Engineer: How does a small helical binder grip a patch that mixes greasy side chains with charges of both signs? That is the problem posed by this site on a DUF7665 domain-containing protein from Burkholderiaceae.

Target: MATGVMTPDERAFRGDLRKAPFMLGELEGRWKLESLEWPNALIDVTARDGLPYRLRFDLTNYPAAPPTARLWSRVENAALAPGLFPRSITGSGRVKDVFRTDWMNGTALYLPCDRTALAGHESWLQQMPSKRWQPSVGITHYLELVHELLNCPDYAPPAGA

Starting minibinder: MLTPEEREINALIREVVDEVRERIRRGGRPYKAAAVYRRLLDRYGDVMTPEERATVRRLIAAV

Co-folded model of the target and the binder:
């Protein structure tokens, strides 16, 4: 049953959607908010070949807590099949290291800014400080990291694409 | 008279236009500014003044 009052974390997230970095990303076609049913958001991120990849975020306690995200099927509205994950062009590399099918059954991106991935990898905060969650920047930080990855030379689409 | 929310959105639109112009000035890879400006009009034209909409249309034509 809805309370009729938006929680502070949802209010903070919706506020970030109305900031220039997020809006410009959408206007540039780099990402697009497809749905928001708190605490979950579906956001598509466009790879360099034009293929959109949907991320399903859990935004609980945003922005104090980092989000956690997994790949989501745009067609089935369910977890993305492992065969449809973005790949590293040579079989191993940056893209495969983040978009893991073998780790946690693919339920989270293997990134320092991801709440699920950071657990047990707290040394990443020292090793990769530019990739750690930045509450003051918010969702756009996560989206920039994913967009850069899907647009880097190592990116390849799923086999048969 | 614009509401406080509309003034905030209006200031944000100006910031976005300035950033697009900066990316054009920087050069490098082709930047599809016309598409960005057109989407800006499509999504936010209703909180622009007629003069602002005309300015964005001129920016599209100049790209």

Analyst: The site is mostly helical, with nonpolar Ala20, Pro21, Met23, Leu24 and Leu27 among basic Arg18, Lys19 and Arg30 and acidic Glu26 and Glu28. All structures and effects on binding here are computed, not measured.

Engineer: Each step alters the reference, the best binder so far. The first makes L12F, L40S and Y44M. Binder Leu12 packs against target Arg18 and Met23, Leu40 against Leu27, and Tyr44 against Met23.

Analyst: This is expected to be a much weaker binder, with no reliable placement on the target. Three packing residues change together, so none can be singled out.

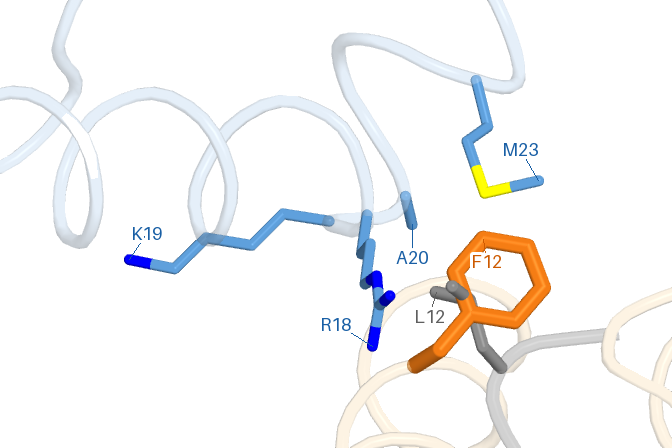
L12F near target Arg18, Lys19, Ala20 and Met23, with the old side chain gray, the new one orange and target residues blue. Dashes in these pictures mark polar contacts in a single prediction; the text follows the consensus of the predictions, so the two can differ.

Engineer: What about Y44A alone, removing the ring that lies against target Met23?

Analyst: Expect a weaker binder. Ala44 makes no lasting contact, and although binder Arg43 gains a salt bridge to target Glu26, that apparently cannot replace the lost packing.

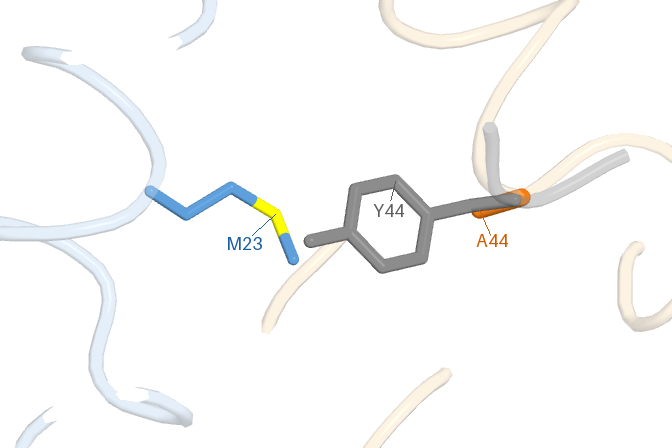
Y44A beside target Met23.

Engineer: Take I9L, R23E and R39Y. Binder Ile9 has no steady contact, Arg23 pairs with target Glu28 near Arg30, and Arg39 packs on target Leu27 and hydrogen-bonds to its backbone.

Analyst: A far weaker binder is expected, and no convincing pose emerges. Glu23 would face the like charge of target Glu28, a plausible cost, though losing Arg39 may matter too.

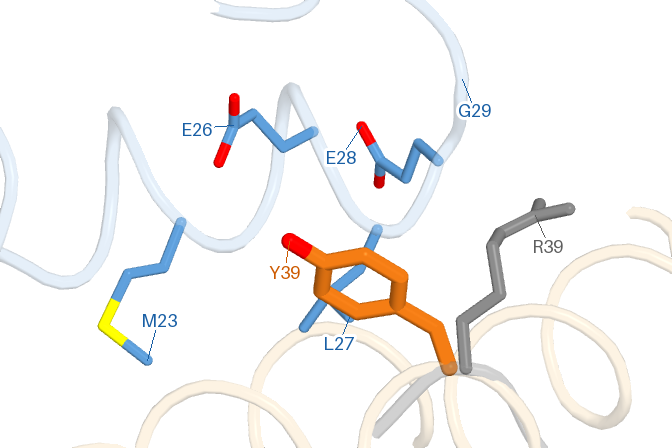
R39Y laid onto the earlier pose, with target Met23, Glu26, Leu27, Glu28 and Gly29.

Engineer: And Y31R, L40R and R43I? Binder Tyr31 packs against and hydrogen-bonds to target Glu28, while Leu40 and Arg43 rest on Leu27.

Analyst: That variant is expected to bind far more weakly and has no dependable pose. Putting a charge against greasy target Leu27 is one possible cause among the three changes.

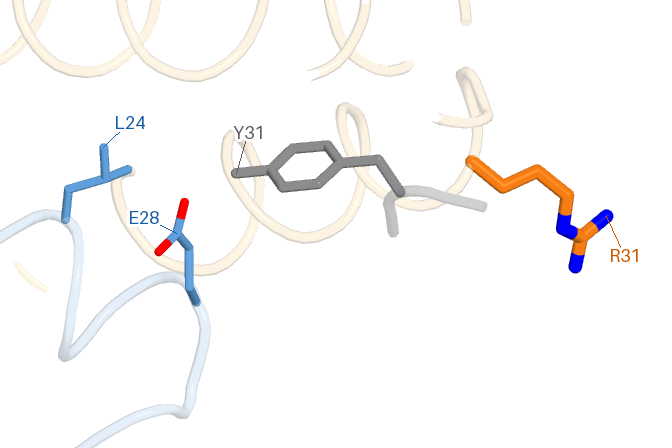
Y31R laid onto the earlier pose, with target Leu24 and Glu28.

Engineer: Next come I13V and E19L. Binder Ile13 has no regular partner, and Glu19 leans on target Leu24.

Analyst: The pair is expected to make a stronger binder and becomes the reference. Leu19 covers target Ala20 as well as Leu24, while Val13 makes no steady contact. Leucine probably suits this nonpolar surface better than a carboxylate, though the changes are not separated.

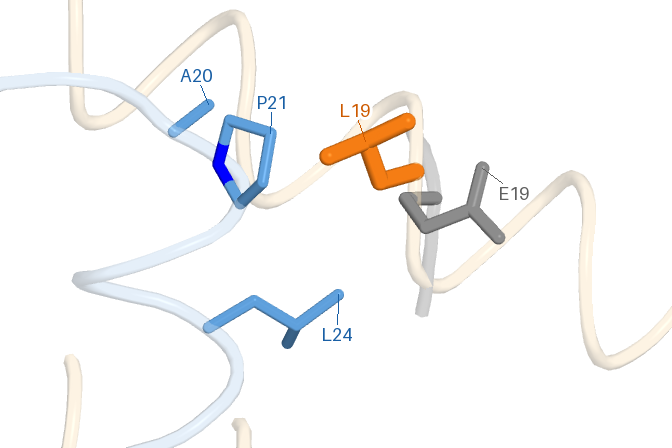
E19L with target Ala20, Pro21 and Leu24.

Engineer: Consider L12V, R23Y and Y44F. Binder Leu12 now touches target Arg18, Lys19, Ala20 and Met23. Arg23 touches Leu24 and pairs with Glu28, and Tyr44 meets Met23.

Analyst: We should expect a much weaker binder, with no trustworthy pose. Valine has less reach and tyrosine cannot form the salt bridge, either of which could contribute.

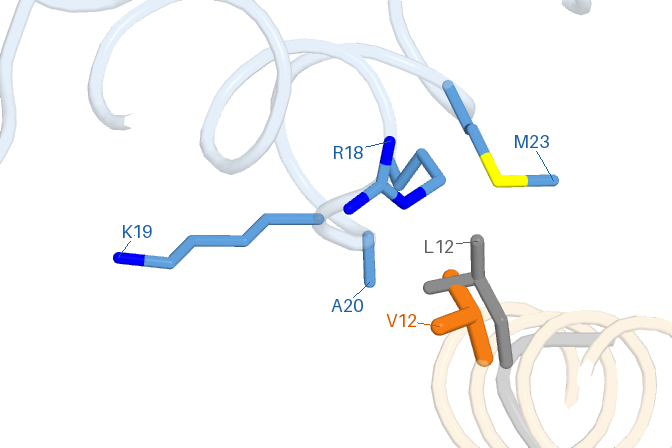
L12V with target Arg18, Lys19, Ala20 and Met23.

Engineer: Suppose Y44F comes with E52Q and V63A. Of the old residues, only Tyr44 has a steady partner, target Met23.

Analyst: Here a stronger binder is expected, and all three carry forward. Phe44 still packs on Met23, so the hydroxyl seems dispensable, while Gln52 and Ala63 stay off the target. Binder Arg43 trades target Leu27 for a salt bridge to Glu26, Leu12 loses Arg18, and Val16 loses Met23. Which change helps is unresolved.

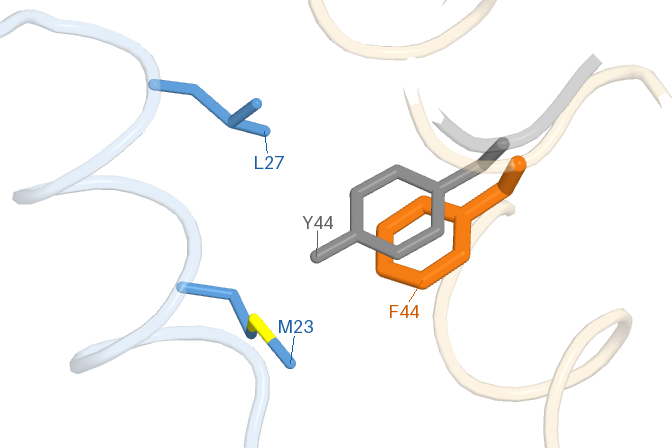
Y44F with target Met23 and Leu27.

Engineer: How about L19F and Y31L? Binder Leu19 lies across target Ala20, Pro21 and Leu24, and Tyr31 hydrogen-bonds to Glu28.

Analyst: The result is expected to be a far weaker binder. Phe19 keeps the same partners, while Leu31 touches Glu28 but cannot hydrogen-bond to it. Contacts along the binder's first helix also shift, so both the missing hydroxyl and the bulkier ring are suspects.

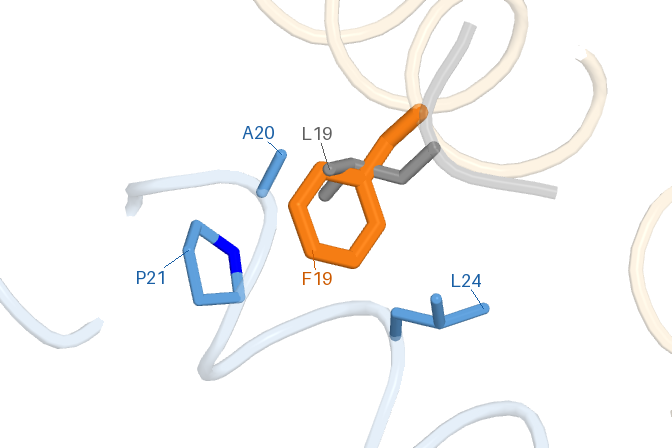
L19F with target Ala20, Pro21 and Leu24.

Engineer: What does E15N do? Binder Glu15 only grazes target Ala20.

Analyst: It is expected to leave binding about the same, so the reference stays. Asn15 is just as marginal, suggesting that this charge contributes little.

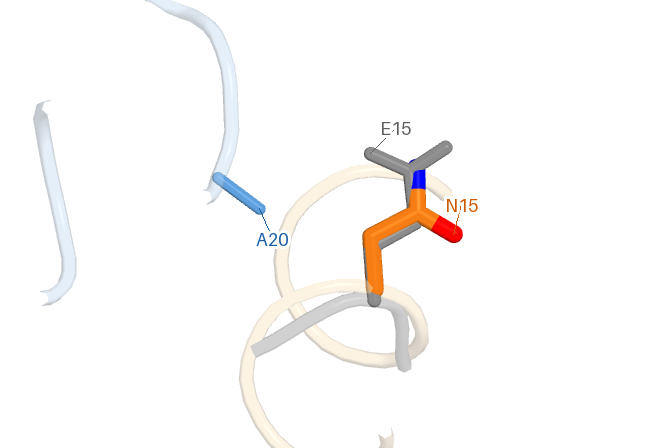
E15N beside target Ala20.

Engineer: Then G27Y, at a glycine in the binder's first helix with no steady target contact?

Analyst: A stronger binder is expected, and this is the new reference. Tyr27 makes no steady contact either, so the contacts do not explain the gain. Replacing flexible glycine might steady the helix.

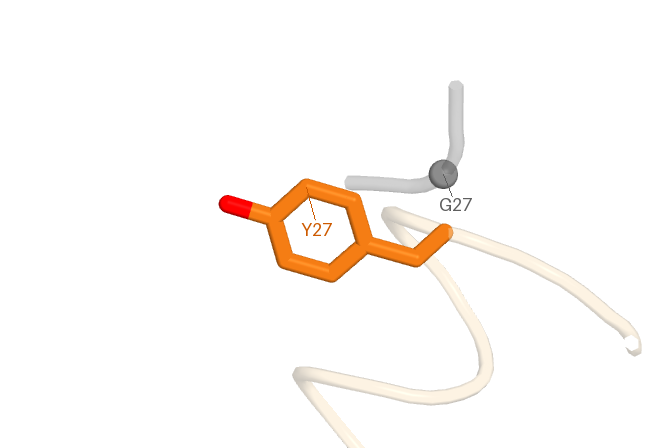
G27Y, with no target residue close enough to be drawn.

Engineer: Now L12I and V20M. Binder Leu12 packs against target Lys19, Ala20 and Met23, and Val20 just brushes Leu24.

Analyst: Together they are expected to give a much weaker binder. Ile12 keeps only Met23, while Met20 now presses on Leu24. Lost coverage or crowding by methionine could be responsible.

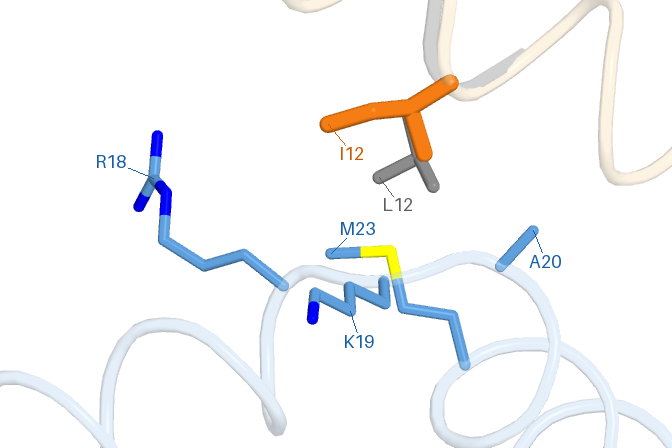
L12I with target Arg18, Lys19, Ala20 and Met23.

Engineer: Try E15L, R23K and F44W. Binder Glu15 skims target Ala20, Arg23 meets Leu24 and Glu28 near Arg30, and Phe44 sits on Met23.

Analyst: This too is expected to be a far weaker binder. All three replacements keep their partners, so the contacts offer no explanation. Tryptophan may be too bulky, but that is a guess.

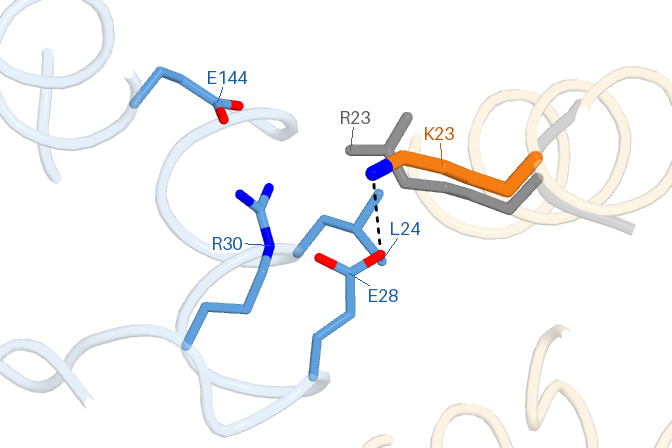
R23K with target Leu24, Glu28, Arg30 and Glu144.

Engineer: What if L12I and R23K join R39K? Binder Leu12 and Arg23 start with those same contacts, and Arg39 holds target Leu27 by side chain and backbone.

Analyst: Expect a roughly equal binder, leaving the reference in place. Ile12 again keeps only target Met23, Lys23 loses Leu24 but preserves the Glu28 salt bridge, and Lys39 packs on Leu27 without the hydrogen bond. This tolerance points toward V20M, and toward E15L or F44W, in the previous two steps, without isolating them.

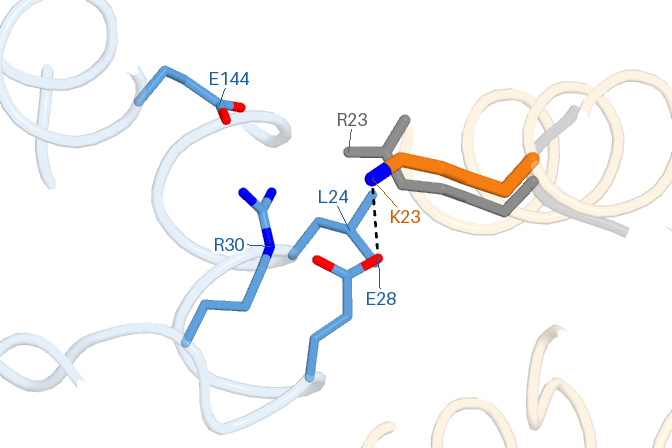
R23K with target Leu24, Glu28, Arg30 and Glu144.

Engineer: Another step makes V20Y, Y31K and R39F. Binder Val20 is barely against target Leu24, Tyr31 bonds to Glu28, and Arg39 to the Leu27 backbone.

Analyst: It is expected to be a much weaker binder and finds no credible pose. Added bulk at binder position 20 and loss of Tyr31 both echo earlier setbacks, but the blame cannot be divided.

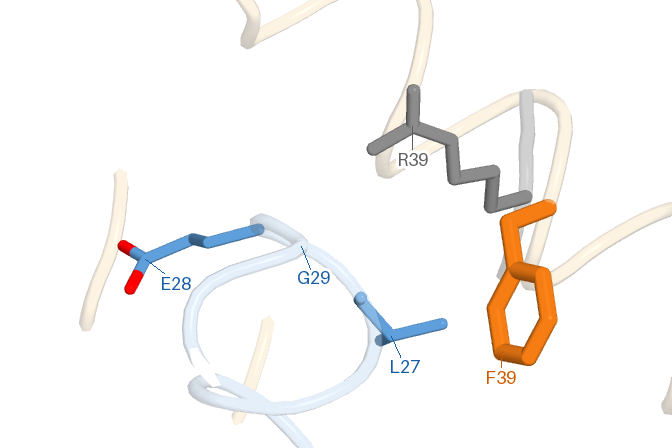
R39F laid onto the earlier pose, with target Leu27, Glu28 and Gly29.

Engineer: And N10H, E15D and Y37L? Binder Asn10 and Tyr37 lack steady contacts, and Glu15 grazes target Ala20.

Analyst: That combination is expected to be a stronger binder and takes over as the reference. Asp15 still only grazes Ala20, and His10 and Leu37 gain no partners. The contacts leave the improvement unexplained.

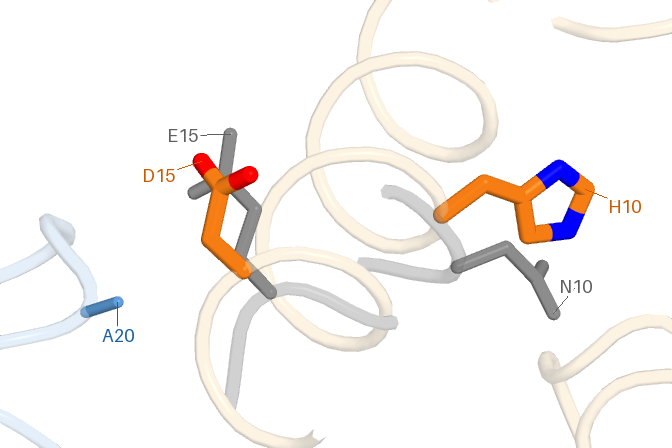
E15D and N10H, with target Ala20.

Engineer: What of Y31Q alone, replacing the binder loop tyrosine that packs against and hydrogen-bonds to target Glu28?

Analyst: A weaker binder is expected. Gln31 has no lasting target contact. Glutamine can donate hydrogen bonds, so polarity alone seems insufficient: the ring probably supplies both reach and a packing surface.

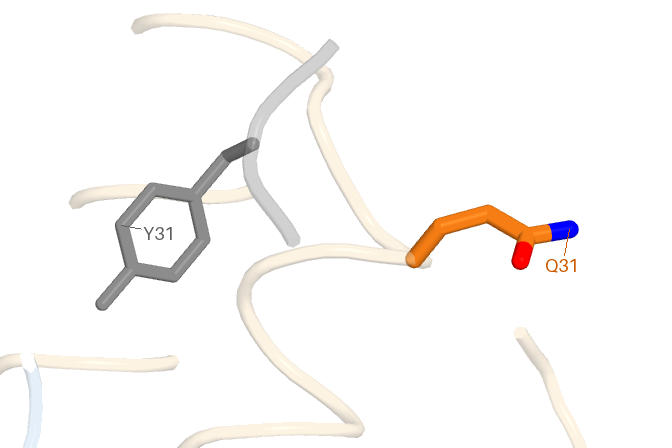
Y31Q, with the old binder laid onto the new pose and no target residue close enough to be drawn.

Engineer: Consider L2A, H10R and R29P, at binder positions with no steady hold on the target.

Analyst: The expectation is a comparable binder, so the reference stands. None of the new residues engages the target, and binder Leu12 regains target Arg18 without evident benefit.

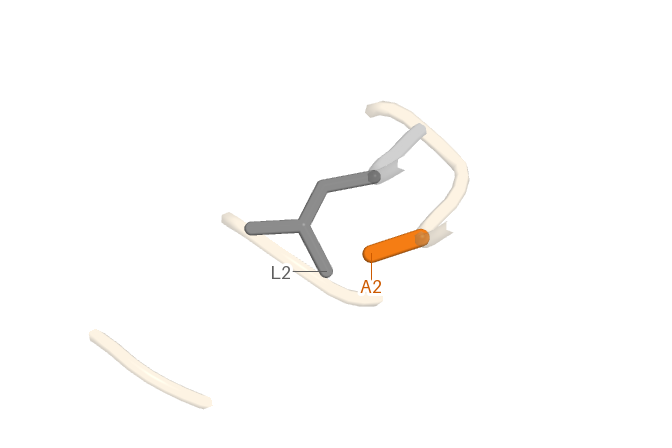
L2A, with no target residue close enough to be drawn.

Engineer: And R23T, Y31N and R43Y? Binder Arg23 and Tyr31 hold target Glu28, while Arg43 packs on Met23 and pairs with Glu26.

Analyst: This is expected to be a far weaker binder, lacking any reliable pose. It removes both salt bridges and the tyrosine at once, which likely leaves the target's glutamates poorly matched.

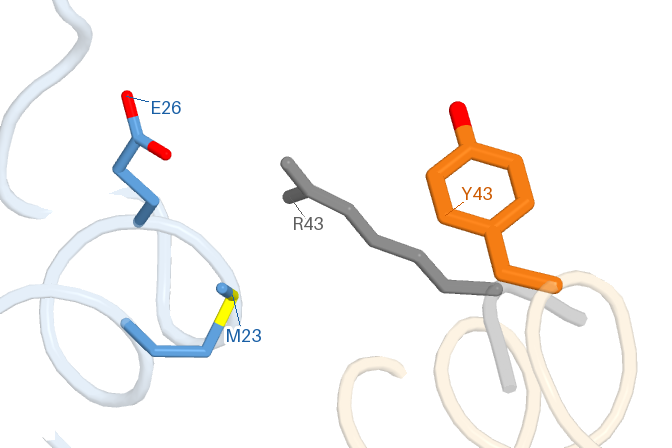
R43Y laid onto the earlier pose, with target Met23 and Glu26.

Engineer: Which design comes out best overall?

Analyst: The one carrying N10H, I13V, E15D, E19L, G27Y, Y37L, Y44F, E52Q and V63A. It is expected to be a much stronger binder than the start, with a confidently predicted interface.

Final design: MLTPEEREIHALVRDVVDLVRERIRRYGRPYKAAAVLRRLLDRFGDVMTPEQRATVRRLIAAA

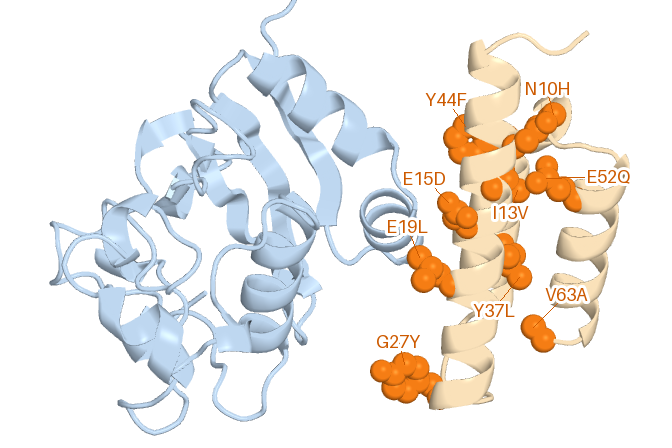
The final complex, target pale blue and binder pale orange, with side chains that differ from the start as orange spheres.

Engineer: So what does this target want from a binder?

Analyst: The predictions favor nonpolar packing bordered by matched polar groups. Binder Leu12, Val16 and Leu19 cover the target's Ala20, Pro21, Met23 and Leu24, Phe44 adds a ring against Met23, and Val36 and Leu40 cover Leu27. Target Glu28 is best served by Tyr31 and a positive residue at binder position 23, where arginine or lysine appears acceptable. Binder Arg43 pairs with target Glu26, Glu8 with Arg18, and Arg39 reaches the Leu27 backbone, though that hydrogen bond seems optional.

The clearest things to avoid are trimming binder position 44 to alanine and swapping Tyr31 for glutamine. With less certainty, because the changes come in groups, the predictions disfavor bulk at binder position 20, polar residues at 40, and loss of the positive charge at 23. Positions away from the interface also deserve attention, as the predicted gain from G27Y shows.